Designing a minibinder for a Uma2 family endonuclease

The target is a Uma2 family endonuclease from Moorena, or possibly one domain of it. Its binding site combines largely nonpolar strands with neighboring loops and helices.

Target sequence: MHPGKAPDVIIELISESTANTDKTTKKLVYQDQVRVPEYFWYDPFNPEDFAGFRLHNGVYQPLTEDEQGRLISERLELALVRWQGVYKNNVDTTWLRWATLEGIVLPTAEEIAVQAQEEAAQAQQEAIQAQQQATQAQQQATQAQQEATQAQQQAAQAQQRAEQLAARLRAMGVDPDQV

Starting binder, 66 residues: ESEVKIVFIRDAGSEKIFGSEKSEIFKEQYDEWQKVLENLSKTKNKNIKAFDIDFEELLEYIKKRR

Co-folded model of the target and the binder:
Amino acid sequence: MHPGKAPDVIIELISESTANTDKTTKKLVYQDQVRVPEYFWYDPFNPEDFAGFRLHNGVYQPLTEDEQGRLISERLELALVRWQGVYKNNVDTTWLRWATLEGIVLPTAEEIAVQAQEEAAQAQQEAIQAQQQATQAQQQATQAQQEATQAQQQAAQAQQRAEQLAARLRAMGVDPDQV
Amino acid sequence: ESEVKIVFIRDAGSEKIFGSEKSEIFKEQYDEWQKVLENLSKTKNKNIKAFDIDFEELLEYIKKRR
């Protein structure tokens, strides 16, 4: 699948086994036939072999690494930076990664997924804690209601006993309010 | 401003020539470059499309445009 217009940028991995004319022959095709504004190559097994070119008046001009060792793509408004670390399958090597012009390395799909998983796990833990607190509050409310009901029952019983005693005293000719 | 920026992330065919461990490193590097650019295009409205093609496919692409 291709987009119906010429590419703005080509980026290519290379290796030392390219006794082929690849760096020169392909570069000339990109320059002369495709006329690609920017062309970069990188050897992940020899990270010092990292180059970029920008087309100017039909001729590729080599790009110079900045003070941080980056090559800048003006077309994408991004930088290419070497990054030491592990992607997938625990291969610890020097990878080439995209970064913003301000120097922020753009996260990989795996890094985004790990961060999202960590955030989901934290949210789940917070939800569990909130549910436990809600359950505890409900239990306390239930207990308070039971205690209130019990207190109401005790008050009603005391009132009933007081009324019964008052009735007995009146039957004996005694005024309950004078005792 | 809104012009689509096209990136060919070239598979030089070296994955087919190299041993499986080198092929995996190349594949991971290409896959990650493409995924990052696609995510950037979706989330930052950058209008970037990235394609993993080999040199022969590029040559056929040029022939069709001429």

All structures and outcomes here are computed, and none is measured. Each candidate makes swaps in the baseline, the best design so far, and these carry forward only where stated.

1. Problem: What does F8V+Y30F do to the starting binder? Solution: Predicted affinity holds steady. Binder Phe30 lacks the hydroxyl for tyrosine's hydrogen bond to the target's Leu13 backbone, but binder Val8 now rests against that leucine, perhaps compensating.

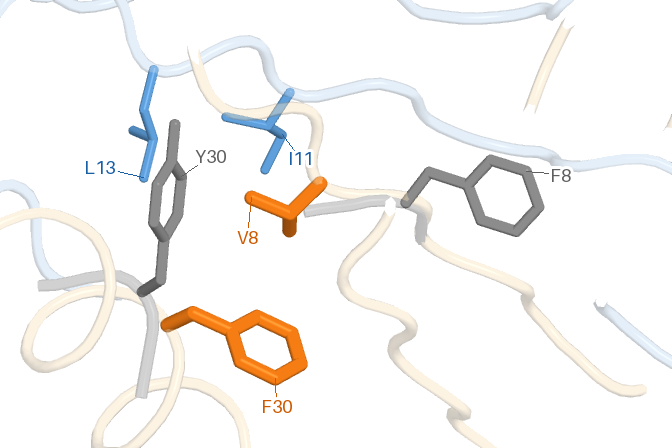
F8V+Y30F near target Ile11 and Leu13, with old side chains gray, new ones orange and target residues blue. Here and below, any dashes link polar atoms that lie close in one sampled model; the discussion ignores those that don't recur across predictions.

2. Problem: How does K22Q+F55E fare? Solution: The pair is predicted to be harmless. Binder Gln22 still meets target Phe45. Binder position 55 trades packing against target Lys26, Val29 and Tyr30 for a salt bridge to Lys26, plausibly an even exchange.

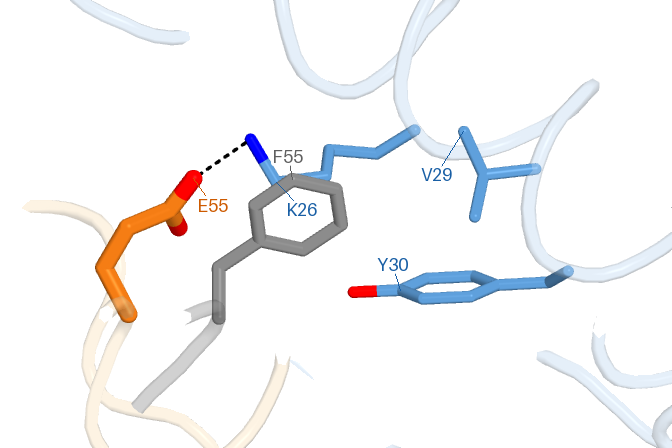
F55E beside target Lys26, Val29 and Tyr30.

3. Problem: What follows from I25L+F51M? Solution: Predicted affinity falls. Binder Leu25, branched differently from isoleucine, keeps target Phe45, Val91 and Trp95 but loses Pro44, while binder Met51 only grazes target His2. A poorer fit at position 25 is possible, though neither swap is isolated.

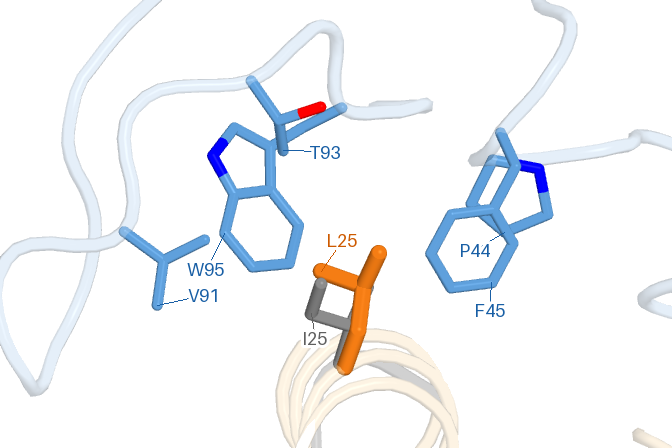
I25L among target Pro44, Phe45, Val91 and Trp95.

4. Problem: How does Y30E+E32I+W33F+R65K compare? Solution: It is computed to be neutral. Binder Phe33 preserves tryptophan's packing against target Ile11, Leu13, Leu96 and Trp98. Binder positions 30 and 33 lose their side-chain hydrogen bonds, which new backbone bonds to target Leu13 and Trp98 may offset.

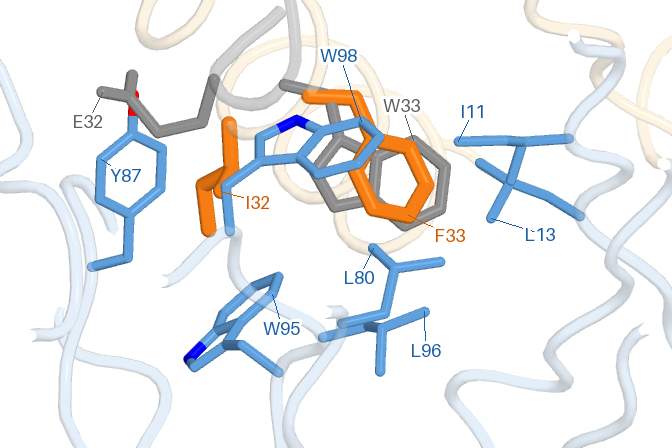
W33F+E32I with target Ile11, Leu13, Tyr87, Trp95, Leu96 and Trp98.

5. Problem: What comes of E3W+V4Y+F8M+F26W? Solution: These swaps are expected to reduce affinity. Binder Met8 and Trp26 gain hydrogen bonds to the target backbone, while binder Tyr30 loses its hold on target Leu13. Such mixed changes do not clearly explain the decline.

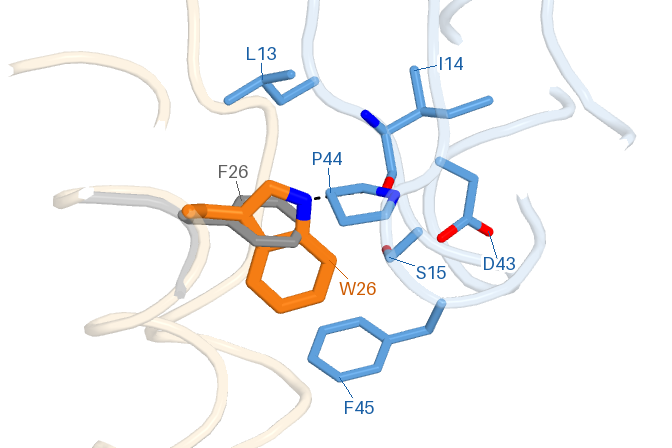
F26W near target Leu13, Ile14, Ser15, Pro44 and Phe45.

6. Problem: What is the effect of R10Y+I25V? Solution: Predicted affinity is about unchanged. Binder Val25 retains target Pro44, Phe45, Val91 and Trp95, perhaps because valine, like isoleucine, branches next to the backbone. Binder Tyr10 merely brushes target Lys26.

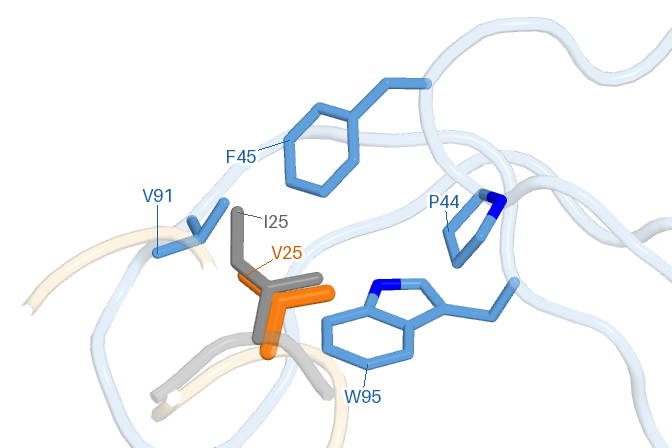
I25V among target Pro44, Phe45, Val91 and Trp95.

7. Problem: How does F26Y+E32D+W33Y+L37E perform? Solution: It is computed to be strongly unfavorable. No reliable bound arrangement emerges. In the baseline, binder Phe26, Trp33 and Leu37 cover nonpolar target residues, including Leu13 and Trp98, so added hydroxyls and charge may be costly to bury.

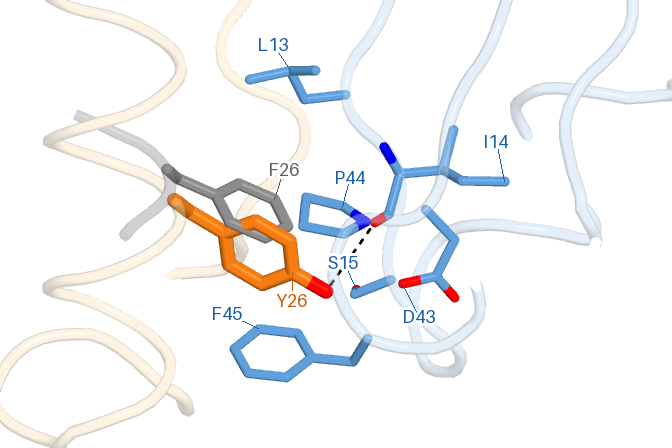
F26Y with target Leu13, Ile14, Pro44 and Phe45.

8. Problem: What happens with F18R+V36F? Solution: Little change in affinity is expected. Binder Phe36 meets the same target residues as valine, Trp98 and Leu106, while binder Leu40 loses target Leu78. Binder position 18 gives up only a glancing contact.

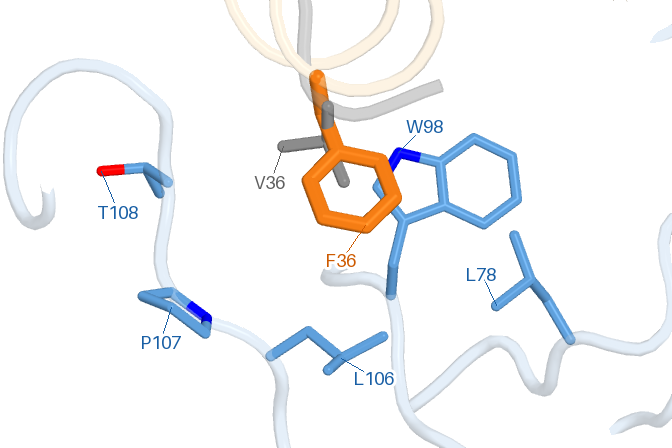
V36F beside target Leu78, Trp98 and Leu106.

9. Problem: How does E3V+V7I fare? Solution: Predicted affinity rises, and this candidate becomes the baseline. Both binder positions previously only skimmed the target. Binder Ile7 now lies against target Met1 and Pro7 and forms backbone hydrogen bonds with target Val9 and Ile11, while binder Val3 bonds through its backbone to target Lys5. Closer strand pairing may explain the gain.

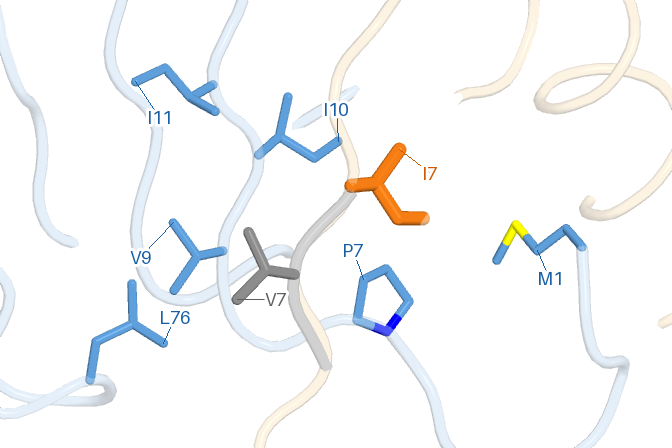
V7I near target Met1, Pro7, Val9 and Ile11.

10. Problem: What does D11E+V36A+I48E+F55R do? Solution: The set is predicted to be very harmful. The complex cannot be modelled with confidence, leaving the cause uncertain. Binder Glu48 puts charge where isoleucine met target Leu76, and binder Arg55 could repel target Lys26, the salt-bridge partner of binder Asp11 in the baseline.

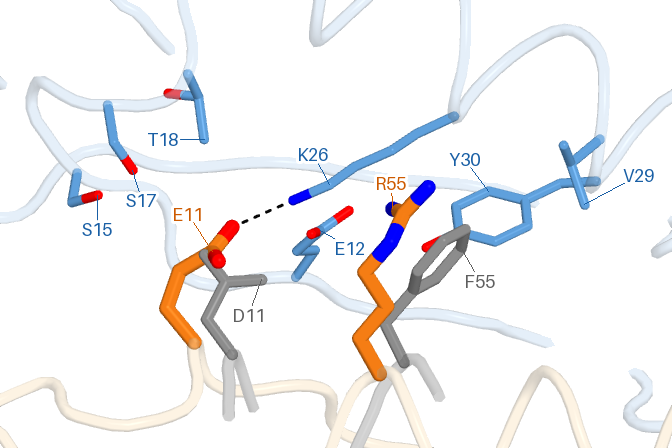
D11E+F55R with target Glu12, Lys26, Val29 and Tyr30.

11. Problem: What follows from K5Q+Q29D? Solution: Predicted affinity falls sharply. The binder has no dependable placement. Its Lys5 had bonded to the backbone of target His2 and Lys5, and its Gln29 to that of target Leu96. Aspartate, shorter and charged, may suit the latter nonpolar setting poorly, though either swap could contribute.

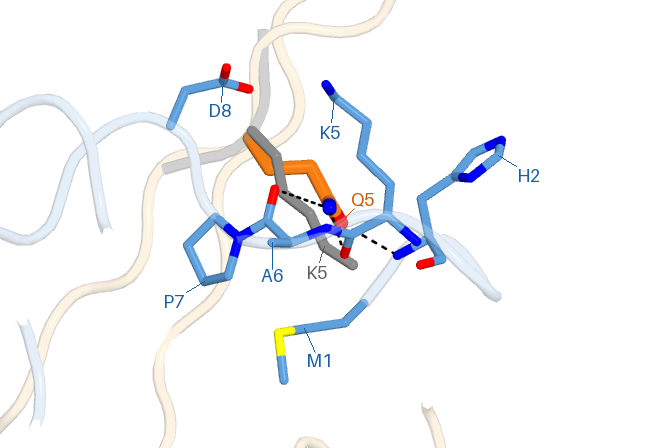
K5Q near target His2, Lys5, Pro7 and Asp8.

12. Problem: How does E32D+I53E compare? Solution: The pair is computed to be neutral. Binder Asp32 keeps target Tyr87, Thr108 and Ala109, and binder Glu53 stays against target Met1. Each adds a hydrogen bond without evident benefit. This suggests E32D was not the main liability in candidate 7.

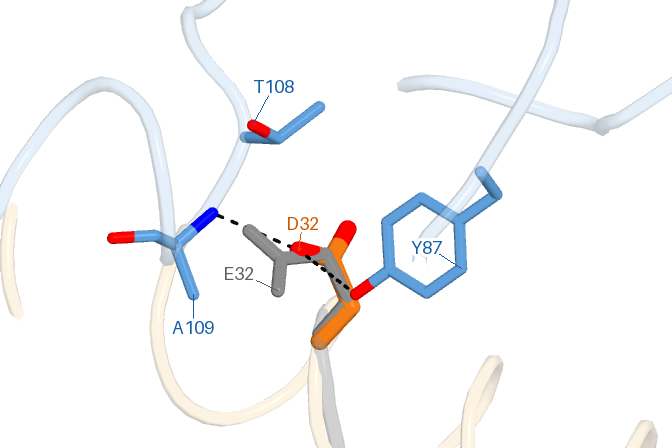
E32D beside target Tyr87, Thr108 and Ala109.

13. Problem: What comes of I7V+E28M? Solution: Predicted affinity stays level. Binder Val7 keeps the backbone pairing with target Val9 and Ile11, so that pairing does not require isoleucine. Binder Met28 settles against target Tyr87, Val91 and Trp95, possibly offsetting position 7's lost contact with target Met1.

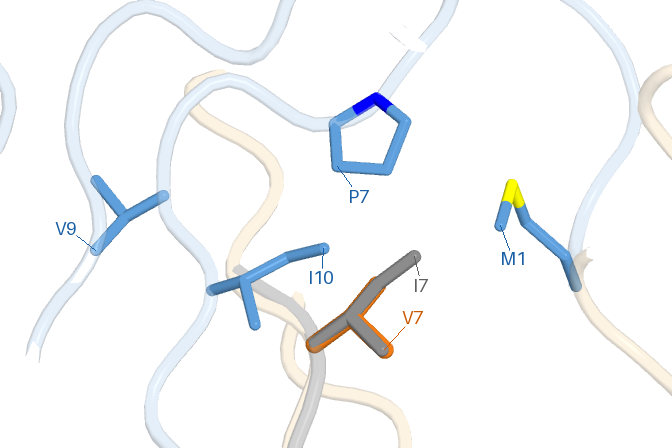
I7V near target Met1, Pro7, Val9 and Ile10.

14. Problem: What is the effect of I25L+L37A+I53H+L59F? Solution: It is expected to reduce affinity greatly. Binder Ala37 no longer reaches target Trp98, binder Leu25 loses target Val91, and binder Ile6 parts from target Ile11 and Trp98. Thinner nonpolar packing is a likely cause, though no swap can be singled out.

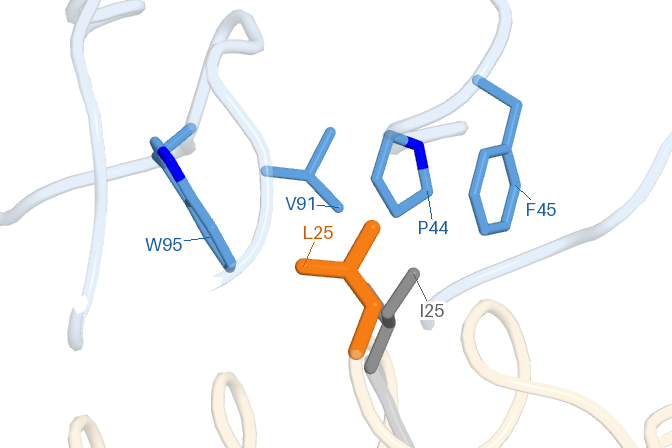
I25L with target Pro44, Phe45, Val91 and Trp95.

15. Problem: How does K5E+F18K+V36M+K46R perform? Solution: It is computed to be favorable and becomes the baseline. Binder Glu5 retains the strand pairing and may suit the positive charge of nearby target Lys5. Binder Met36 adds target Thr108 to Trp98 and Leu106. Binder Arg46 trades a salt bridge with target Glu77 for a bond to the target's Leu76 backbone. As binder position 18 leaves target Ser15, binder Lys22 bonds to it. The credit cannot be divided among these swaps.

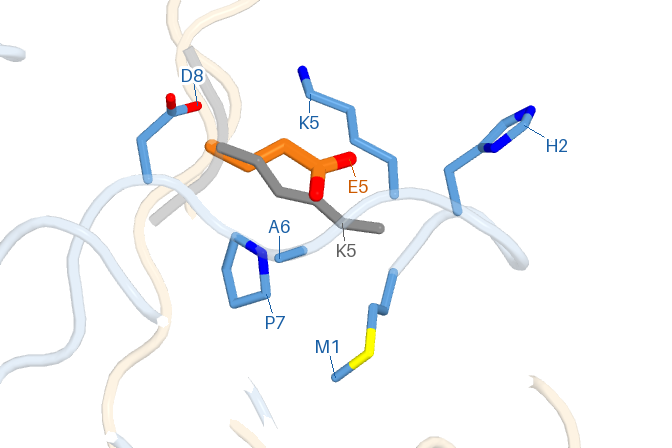
K5E near target His2, Lys5, Pro7 and Asp8.

16. Problem: What happens with I7Q+K18R+L37M+F51Y? Solution: Predicted affinity falls steeply. Binder Gln7 keeps the strand pairing and binder Met37 still meets target Trp98, but binder Ile17 and Lys22 lose target Phe45 and Ser15, respectively. With other contacts gained, these losses hardly explain so large a drop.

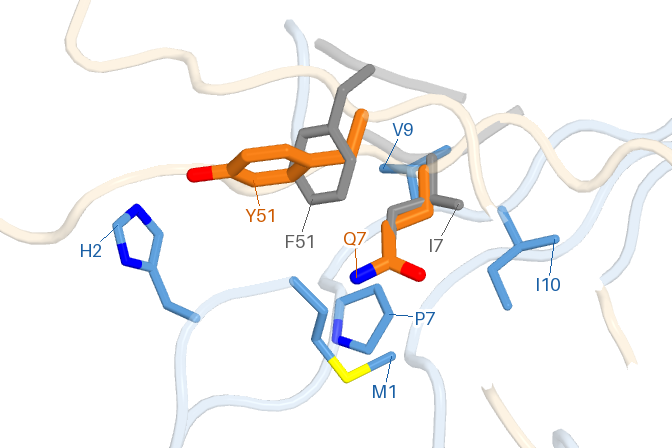
I7Q+F51Y beside target Met1, His2, Pro7 and Val9.

The best design is candidate 15, which carries E3V+K5E+V7I+F18K+V36M+K46R and is predicted to bind far better than the start.

Final sequence: ESVVEIIFIRDAGSEKIKGSEKSEIFKEQYDEWQKMLENLSKTKNRNIKAFDIDFEELLEYIKKRR

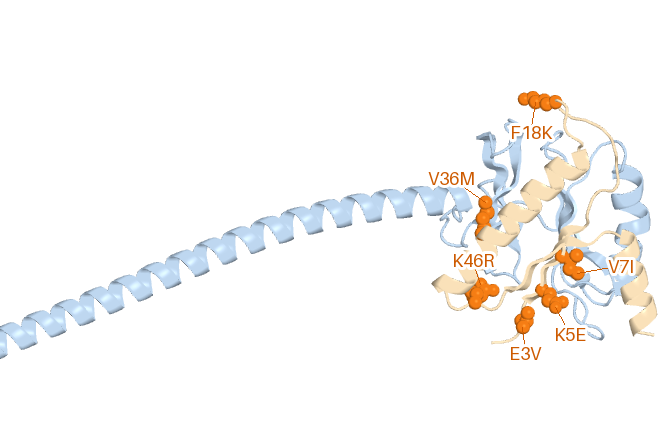
The final complex, with the target pale blue, the binder pale orange and side chains that differ from the start as orange spheres.

The predictions favor a binder that pairs a strand with target Asp8, Val9 and Ile11 and lays a helix across target Leu13, Trp95, Leu96 and Trp98. Along the binder's strand and just before it, the favored combination is Val3, Glu5 and nonpolar residues at 4, 6, 7 and 9.

On the binder's helix, they favor isoleucine or valine at 25, phenylalanine at 26, glutamine at 29, tryptophan or phenylalanine at 33, a nonpolar residue such as methionine at 36, and leucine at 37. Binder Ile48 covers target Leu76, and Phe55 of the binder meets a target helix, though glutamate there is tolerated. Binder positions 30 and 32 also accept varied side chains.

The predictions argue against leucine at binder position 25, a small residue at 37, negative charge at 29, 37 or 48, and positive charge at 55. Each caution is an inference from swaps made in combination.